# Shaping an antibody against MazF4

The surface of the endoribonuclease MazF4 covered by this antibody Fv combines a short acidic helix, an adjoining strand and several nearby loops.

Target sequence: MNRGMRSQAYQVDLGHGPKPWVILSNNSRNKNLDTVLAARITTTSKNAHIPTVVALTAADPLVGFALVDDIVQLYHEELTESLGALSAPTMQEISKALRIALP

Starting binder: VH: EVQLVQSGAEVKKPGASVKVSCKASGYTFTSAAMHWVRQAPGQGLEWIGYIIRANGEATYRRKFQGRVTMTADTSTSTVYMELSSLRSEDTAVYYCARRPFGSHQLEYWGQGTLVTVSS VL: DVQVTQSPSSLSASVGDRVTITCRSSQSVLSLLGKNDLSWYLHKPGKAPQLLIYEASNRASGVPDRFSGSGSGTDFTLTISSLQPEDFATYYCQQIFYSPRTFGQGTKVEIK

All structures and effects here are predictions, and none comes from a measurement. Residues are numbered sequentially along each chain, not by an antibody scheme. Each trial mutates the incumbent, the best design so far.

## Trial 1

Could light-chain L32F+K35R give the binder a tighter hold on the target?

Result: Yes, a tighter hold is predicted, and this variant becomes the incumbent. Light-chain Leu32 only grazes target Arg29 and Leu37, whereas phenylalanine reaches target Leu102. Light-chain Lys35 has no steady partner, but arginine lies against target Gln73 and Tyr75. Either larger side chain could help by burying more surface.

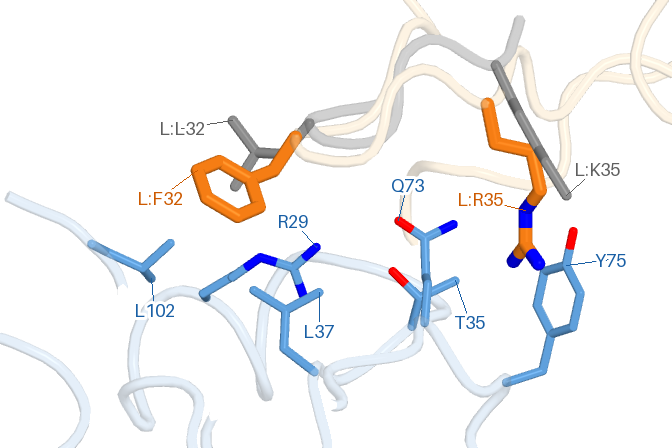
Light-chain K35R+L32F (old side chains gray, new orange) is shown with target Arg29, Leu37, Gln73, Tyr75 and Leu102 (blue). Throughout, dashed lines are the polar contacts of just the one model drawn; the text counts only contacts that most of the models share.

## Trial 2

Would swapping the incumbent for the heavy-chain F101Y + light-chain F97L variant improve binding?

Result: No, a predicted setback. Heavy-chain Tyr101 keeps target Asp13 and adds Gly15. Light-chain Leu97 retains the contacts with target Leu33 and Asp34, but light-chain Arg35 leaves target Tyr75. Losing the light-chain ring may unsettle nearby packing.

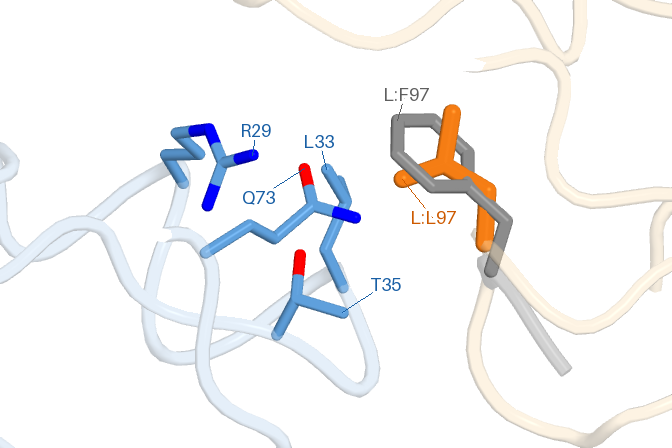
Light-chain F97L is shown with target Arg29, Leu33, Thr35 and Gln73.

## Trial 3

For binding, is heavy-chain S31N+Y50W + light-chain F97M an upgrade or a downgrade?

Result: A computed downgrade. Heavy-chain Trp50 spreads from target Glu77 to Arg3 and His76, while heavy-chain position 31 stays peripheral. Light-chain Met97 loses target Leu33, and light-chain Phe32 loses target Leu102. The forfeited hydrophobic packing may outweigh tryptophan's reach.

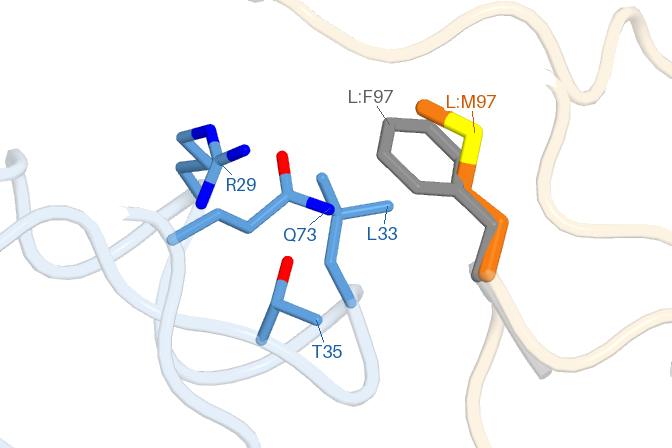
Light-chain F97M appears beside target Arg29, Leu33, Thr35 and Gln73.

## Trial 4

Is binding gained or reduced with heavy-chain S31L + light-chain L33T?

Result: Reduced, as modelled. Light-chain Leu33 nestles among target Leu37, Ile71, Val72 and Gln73, but threonine merely brushes Gln73. It is probably too short and polar for this mostly hydrophobic patch. Heavy-chain Leu31, like serine, scarcely meets target Thr80.

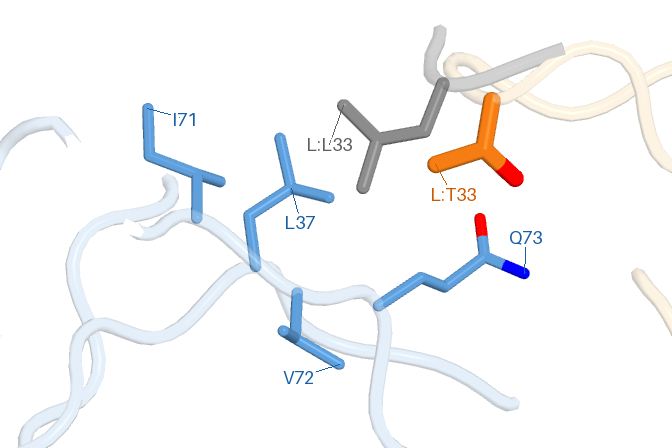
Light-chain L33T is shown with target Leu37, Ile71, Val72 and Gln73.

## Trial 5

If heavy-chain R99E + light-chain F97R+S99V were adopted, would it be worth keeping?

Result: No, predicted binding declines sharply. The incumbent's heavy-chain Arg99 forms salt bridges with target Glu77 and Glu78, which would likely repel glutamate. Light-chain F97R also puts charge beside target Leu33. The variant cannot be placed reliably, so its contacts are unknown.

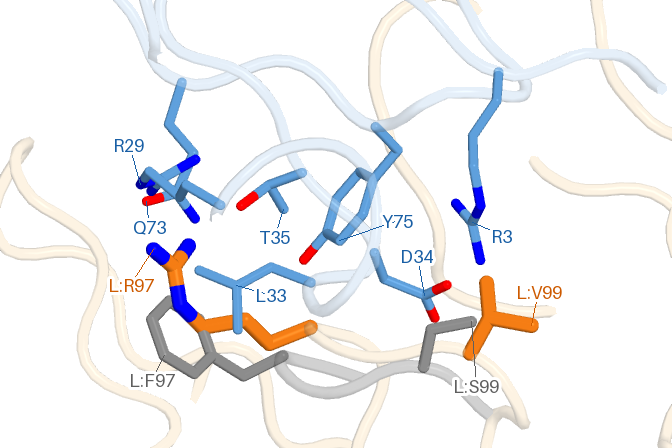
Light-chain S99V+F97R is laid onto the incumbent's pose near target Leu33, Asp34 and Gln73.

## Trial 6

Could heavy-chain S31R + light-chain S31D+R35T tighten the binder's hold?

Result: No, a looser hold is expected. Light-chain Asp31 preserves serine's hydrogen bond to target Gln73, and heavy-chain Arg31 remains marginal. Light-chain Thr35 gives up arginine's packing against target Gln73 and Tyr75, plausibly because it cannot reach them.

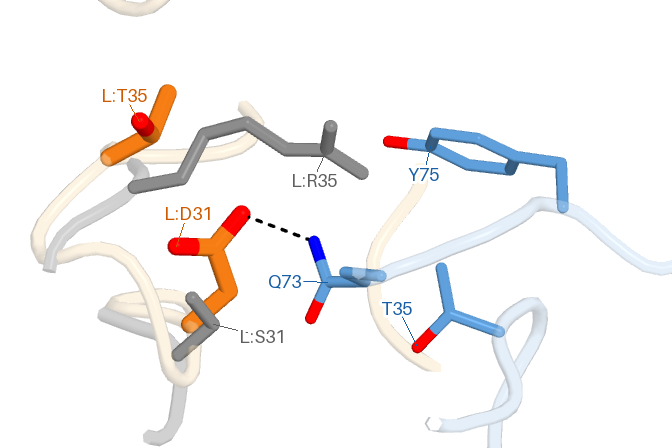
Light-chain R35T+S31D appears beside target Thr35, Gln73 and Tyr75.

## Trial 7

Would replacing the incumbent with the heavy-chain I52L + light-chain S99Y variant improve binding?

Result: No, a modelled setback. Heavy-chain Leu52 stays on target Glu77 but trades Thr80 for Arg3. Light-chain Tyr99 keeps the backbone hydrogen bond to target Asn32, while light-chain Leu33 slips off target Leu37. These modest shifts do not clearly explain the decline.

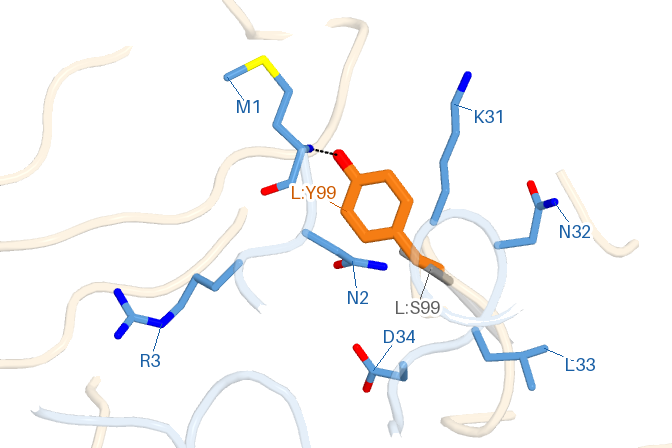
Light-chain S99Y is shown with target Asn2, Asn32, Leu33 and Asp34.

## Trial 8

For binding, is light-chain R35N+Y98N an upgrade or a downgrade?

Result: A large predicted downgrade. In the incumbent, light-chain Arg35 covers target Gln73 and Tyr75, and light-chain Tyr98 covers target Leu33. Small, polar asparagines would probably cover less, though no dependable structure emerges to confirm this.

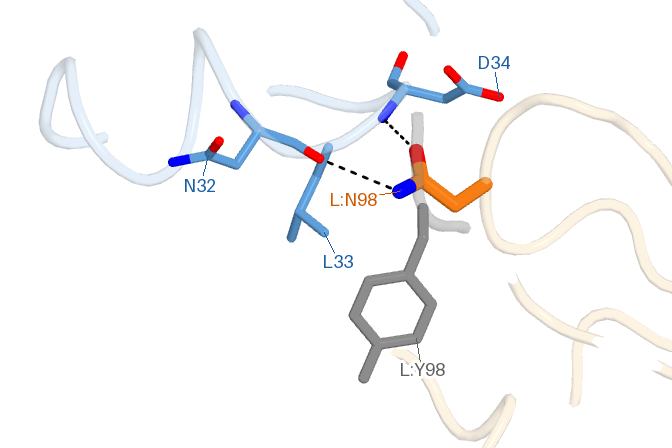
Light-chain Y98N appears beside target Asn32, Leu33 and Asp34.

## Trial 9

Is binding gained or reduced with heavy-chain N55S+P100D+F101Y?

Result: Gained, by prediction, making this the incumbent. Heavy-chain Tyr101 extends phenylalanine's packing from target Asp13 to Leu14 and Gly15, and heavy-chain His104 gains a hydrogen bond to target Glu78. Heavy-chain Ser55 drops a bond to the target Thr80 backbone. Heavy-chain Asp100 has no steady partner, though replacing proline might let the loop settle differently. F101Y also features in trial 2's setback, so credit remains uncertain.

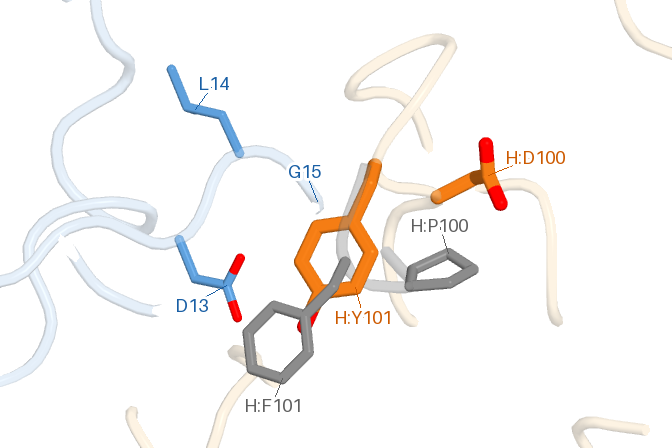
Heavy-chain F101Y+P100D is shown with target Asp13, Leu14 and Gly15.

## Trial 10

If heavy-chain H104R + light-chain F97V were adopted, would it be worth keeping?

Result: Not especially; computed binding barely changes, and the incumbent stays. Heavy-chain Arg104 remains against target Tyr75, turns the hydrogen bond with Glu78 into a salt bridge and bonds to the Gln73 backbone. The smaller light-chain Val97 loses target Leu33. Gain and loss may cancel.

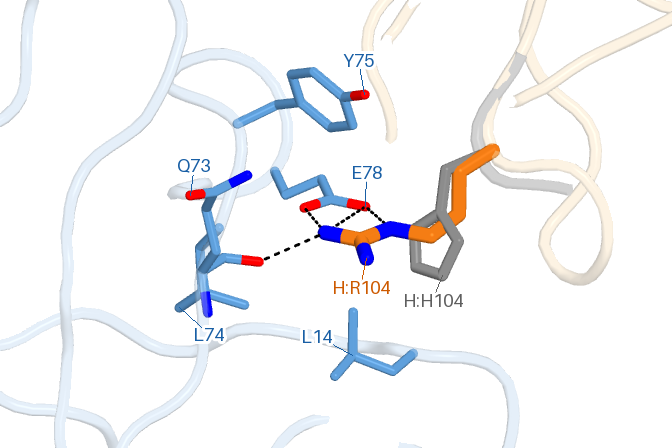
Heavy-chain H104R appears beside target Gln73, Tyr75 and Glu78.

## Trial 11

Could heavy-chain Y50F + light-chain I96V give the binder a tighter hold?

Result: No, the predicted hold stays similar, and neither mutation is kept. Heavy-chain Phe50 retains target Arg3 and Glu77 and adds His76. Light-chain Val96 still meets target Tyr75. The removed hydroxyl and methyl groups seem to contribute little.

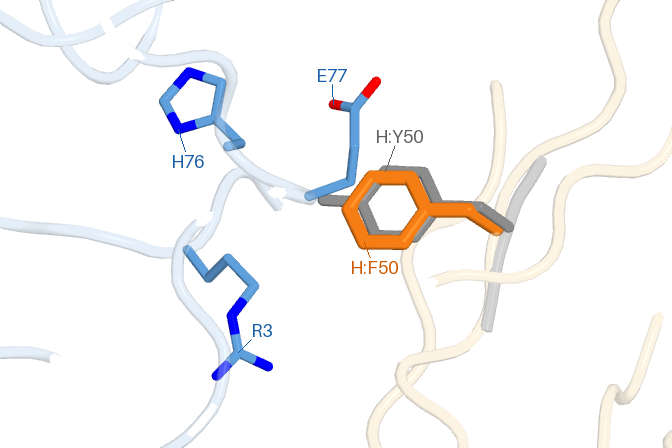
Heavy-chain Y50F is shown with target Arg3, His76 and Glu77.

## Trial 12

Would swapping the incumbent for the heavy-chain Y101R + light-chain R35N+F97L variant improve binding?

Result: No, a major setback is predicted. Heavy-chain Arg101 loses target Asp13 despite their opposite charges. Light-chain Leu97 keeps its contacts, but light-chain Asn35 releases target Gln73 and Tyr75. Heavy-chain Gln105 and light-chain Asp37 also lose their hydrogen bonds to that tyrosine, suggesting that its network matters.

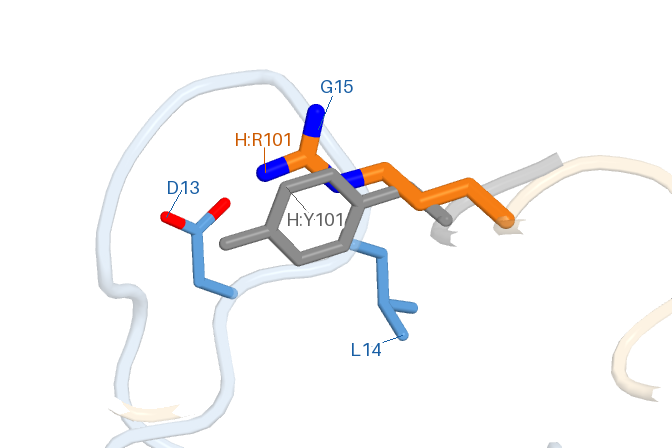
Heavy-chain Y101R appears beside target Asp13, Leu14 and Gly15.

## Trial 13

For binding, is heavy-chain Y50K + light-chain R35Q+D37M an upgrade or a downgrade?

Result: A steep computed downgrade. With no trustworthy placement for the variant, only the old contacts offer clues. Methionine cannot reproduce light-chain Asp37's hydrogen bonds to target Gln73 and Tyr75, and light-chain Gln35 has less reach toward that pair. Heavy-chain Lys50 replaces a ring with positive charge beside target Arg3.

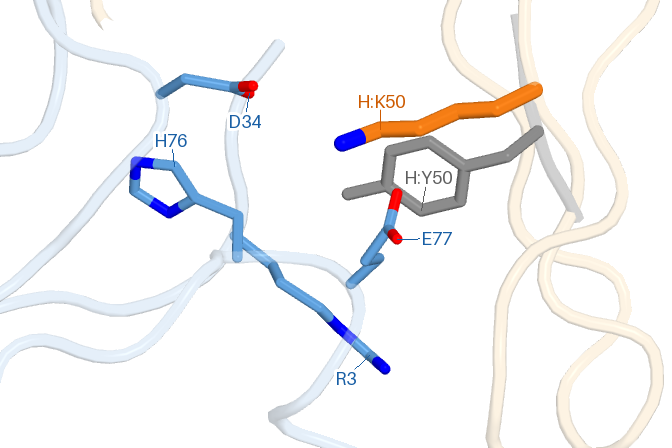
Heavy-chain Y50K is shown with target Arg3, Asp34, His76 and Glu77.

## Trial 14

Is binding gained or reduced with heavy-chain R99K + light-chain F97L+S99M?

Result: Greatly reduced, as modelled. Heavy-chain Lys99 keeps the salt bridge to target Glu77 but loses Tyr75 and Glu78, so charge alone may not suffice. Light-chain Leu97 retains its contacts, while light-chain Met99, perhaps too bulky, loses hydrogen bonds to target Asn2 and Asn32.

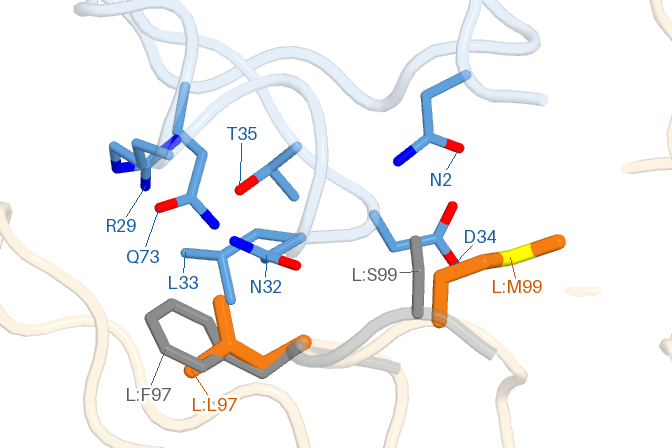
Light-chain S99M+F97L appears beside target Asn2, Asn32, Leu33 and Asp34.

## Trial 15

If heavy-chain S31T+H104R were adopted, would it be worth keeping?

Result: Yes, predicted binding improves, and this becomes the incumbent. Heavy-chain Arg104 again forms a salt bridge with target Glu78 and bonds to the Gln73 backbone, while heavy-chain Thr31 only skims target Thr80. Arginine's length and charge are the likelier cause, now with light-chain Phe97 intact, though neither mutation is tested alone.

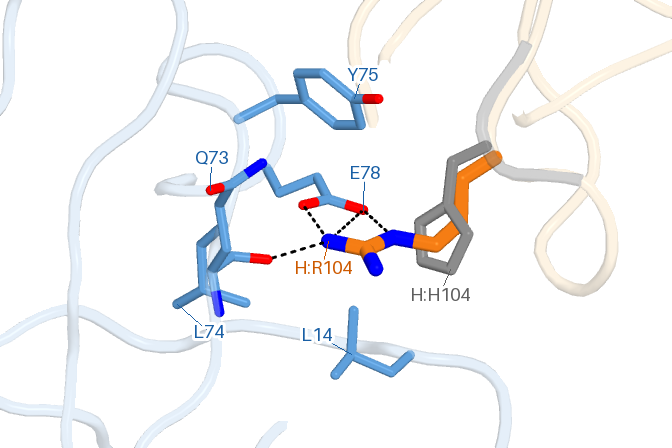
Heavy-chain H104R is shown with target Leu14, Gln73, Leu74, Tyr75 and Glu78.

## Trial 16

Could light-chain Y98N+S99T tighten the binder's hold?

Result: No, a much looser hold is predicted. Light-chain Asn98 loses tyrosine's packing against target Leu33. Light-chain Thr99 bonds to target Asp34 instead of Asn2 and Asn32. Heavy-chain Glu57 and Arg99 also lose salt bridges to target Arg3 and Glu78, respectively, suggesting a disturbance that spreads across the interface.

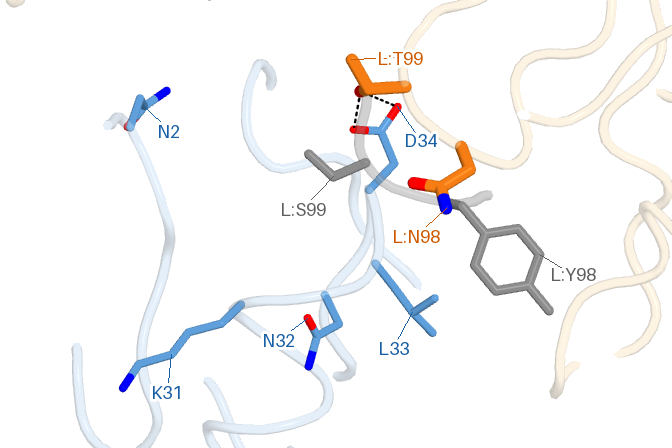
Light-chain S99T+Y98N appears beside target Asn2, Asn32, Leu33 and Asp34.

## What MazF4 wants from a binder

The best design comes from trial 15 and carries heavy-chain S31T+N55S+P100D+F101Y+H104R and light-chain L32F+K35R. Its predicted binding is far better than the starting design's, and its interface is modelled with confidence.

Final binder: VH: EVQLVQSGAEVKKPGASVKVSCKASGYTFTTAAMHWVRQAPGQGLEWIGYIIRASGEATYRRKFQGRVTMTADTSTSTVYMELSSLRSEDTAVYYCARRDYGSRQLEYWGQGTLVTVSS VL: DVQVTQSPSSLSASVGDRVTITCRSSQSVLSFLGRNDLSWYLHKPGKAPQLLIYEASNRASGVPDRFSGSGSGTDFTLTISSLQPEDFATYYCQQIFYSPRTFGQGTKVEIK

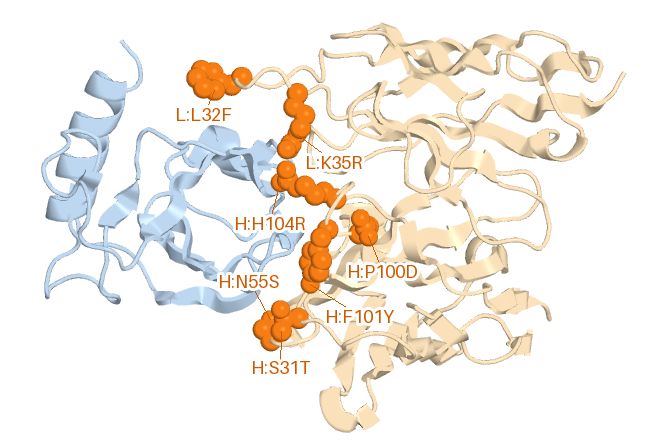
The whole final complex shows the target in pale blue, the binder in pale orange and the mutated side chains as orange spheres.

Because mutations come in groups, preferences at single positions are inferences. Around target Glu77 and Glu78, the predictions favor arginines at heavy-chain 99 and 104, with tyrosine or phenylalanine at heavy-chain 50. Target Gln73 and Tyr75 suit the long light-chain Arg35 and the hydrogen-bonding light-chain Asp37.

For packing, they favor light-chain Leu33 against target Leu37, Ile71 and Val72, and light-chain Phe32 against target Leu102. Aromatic rings at light-chain 97 and 98 cover target Leu33, and another at heavy-chain 101 covers target Asp13 to Gly15. The small light-chain Ser99 bonds to target Asn2 and Asn32.

The predictions disfavor reversing the charge at heavy-chain 99, shortening light-chain 33 or 35, removing the rings at light-chain 97 or 98, and enlarging light-chain 99.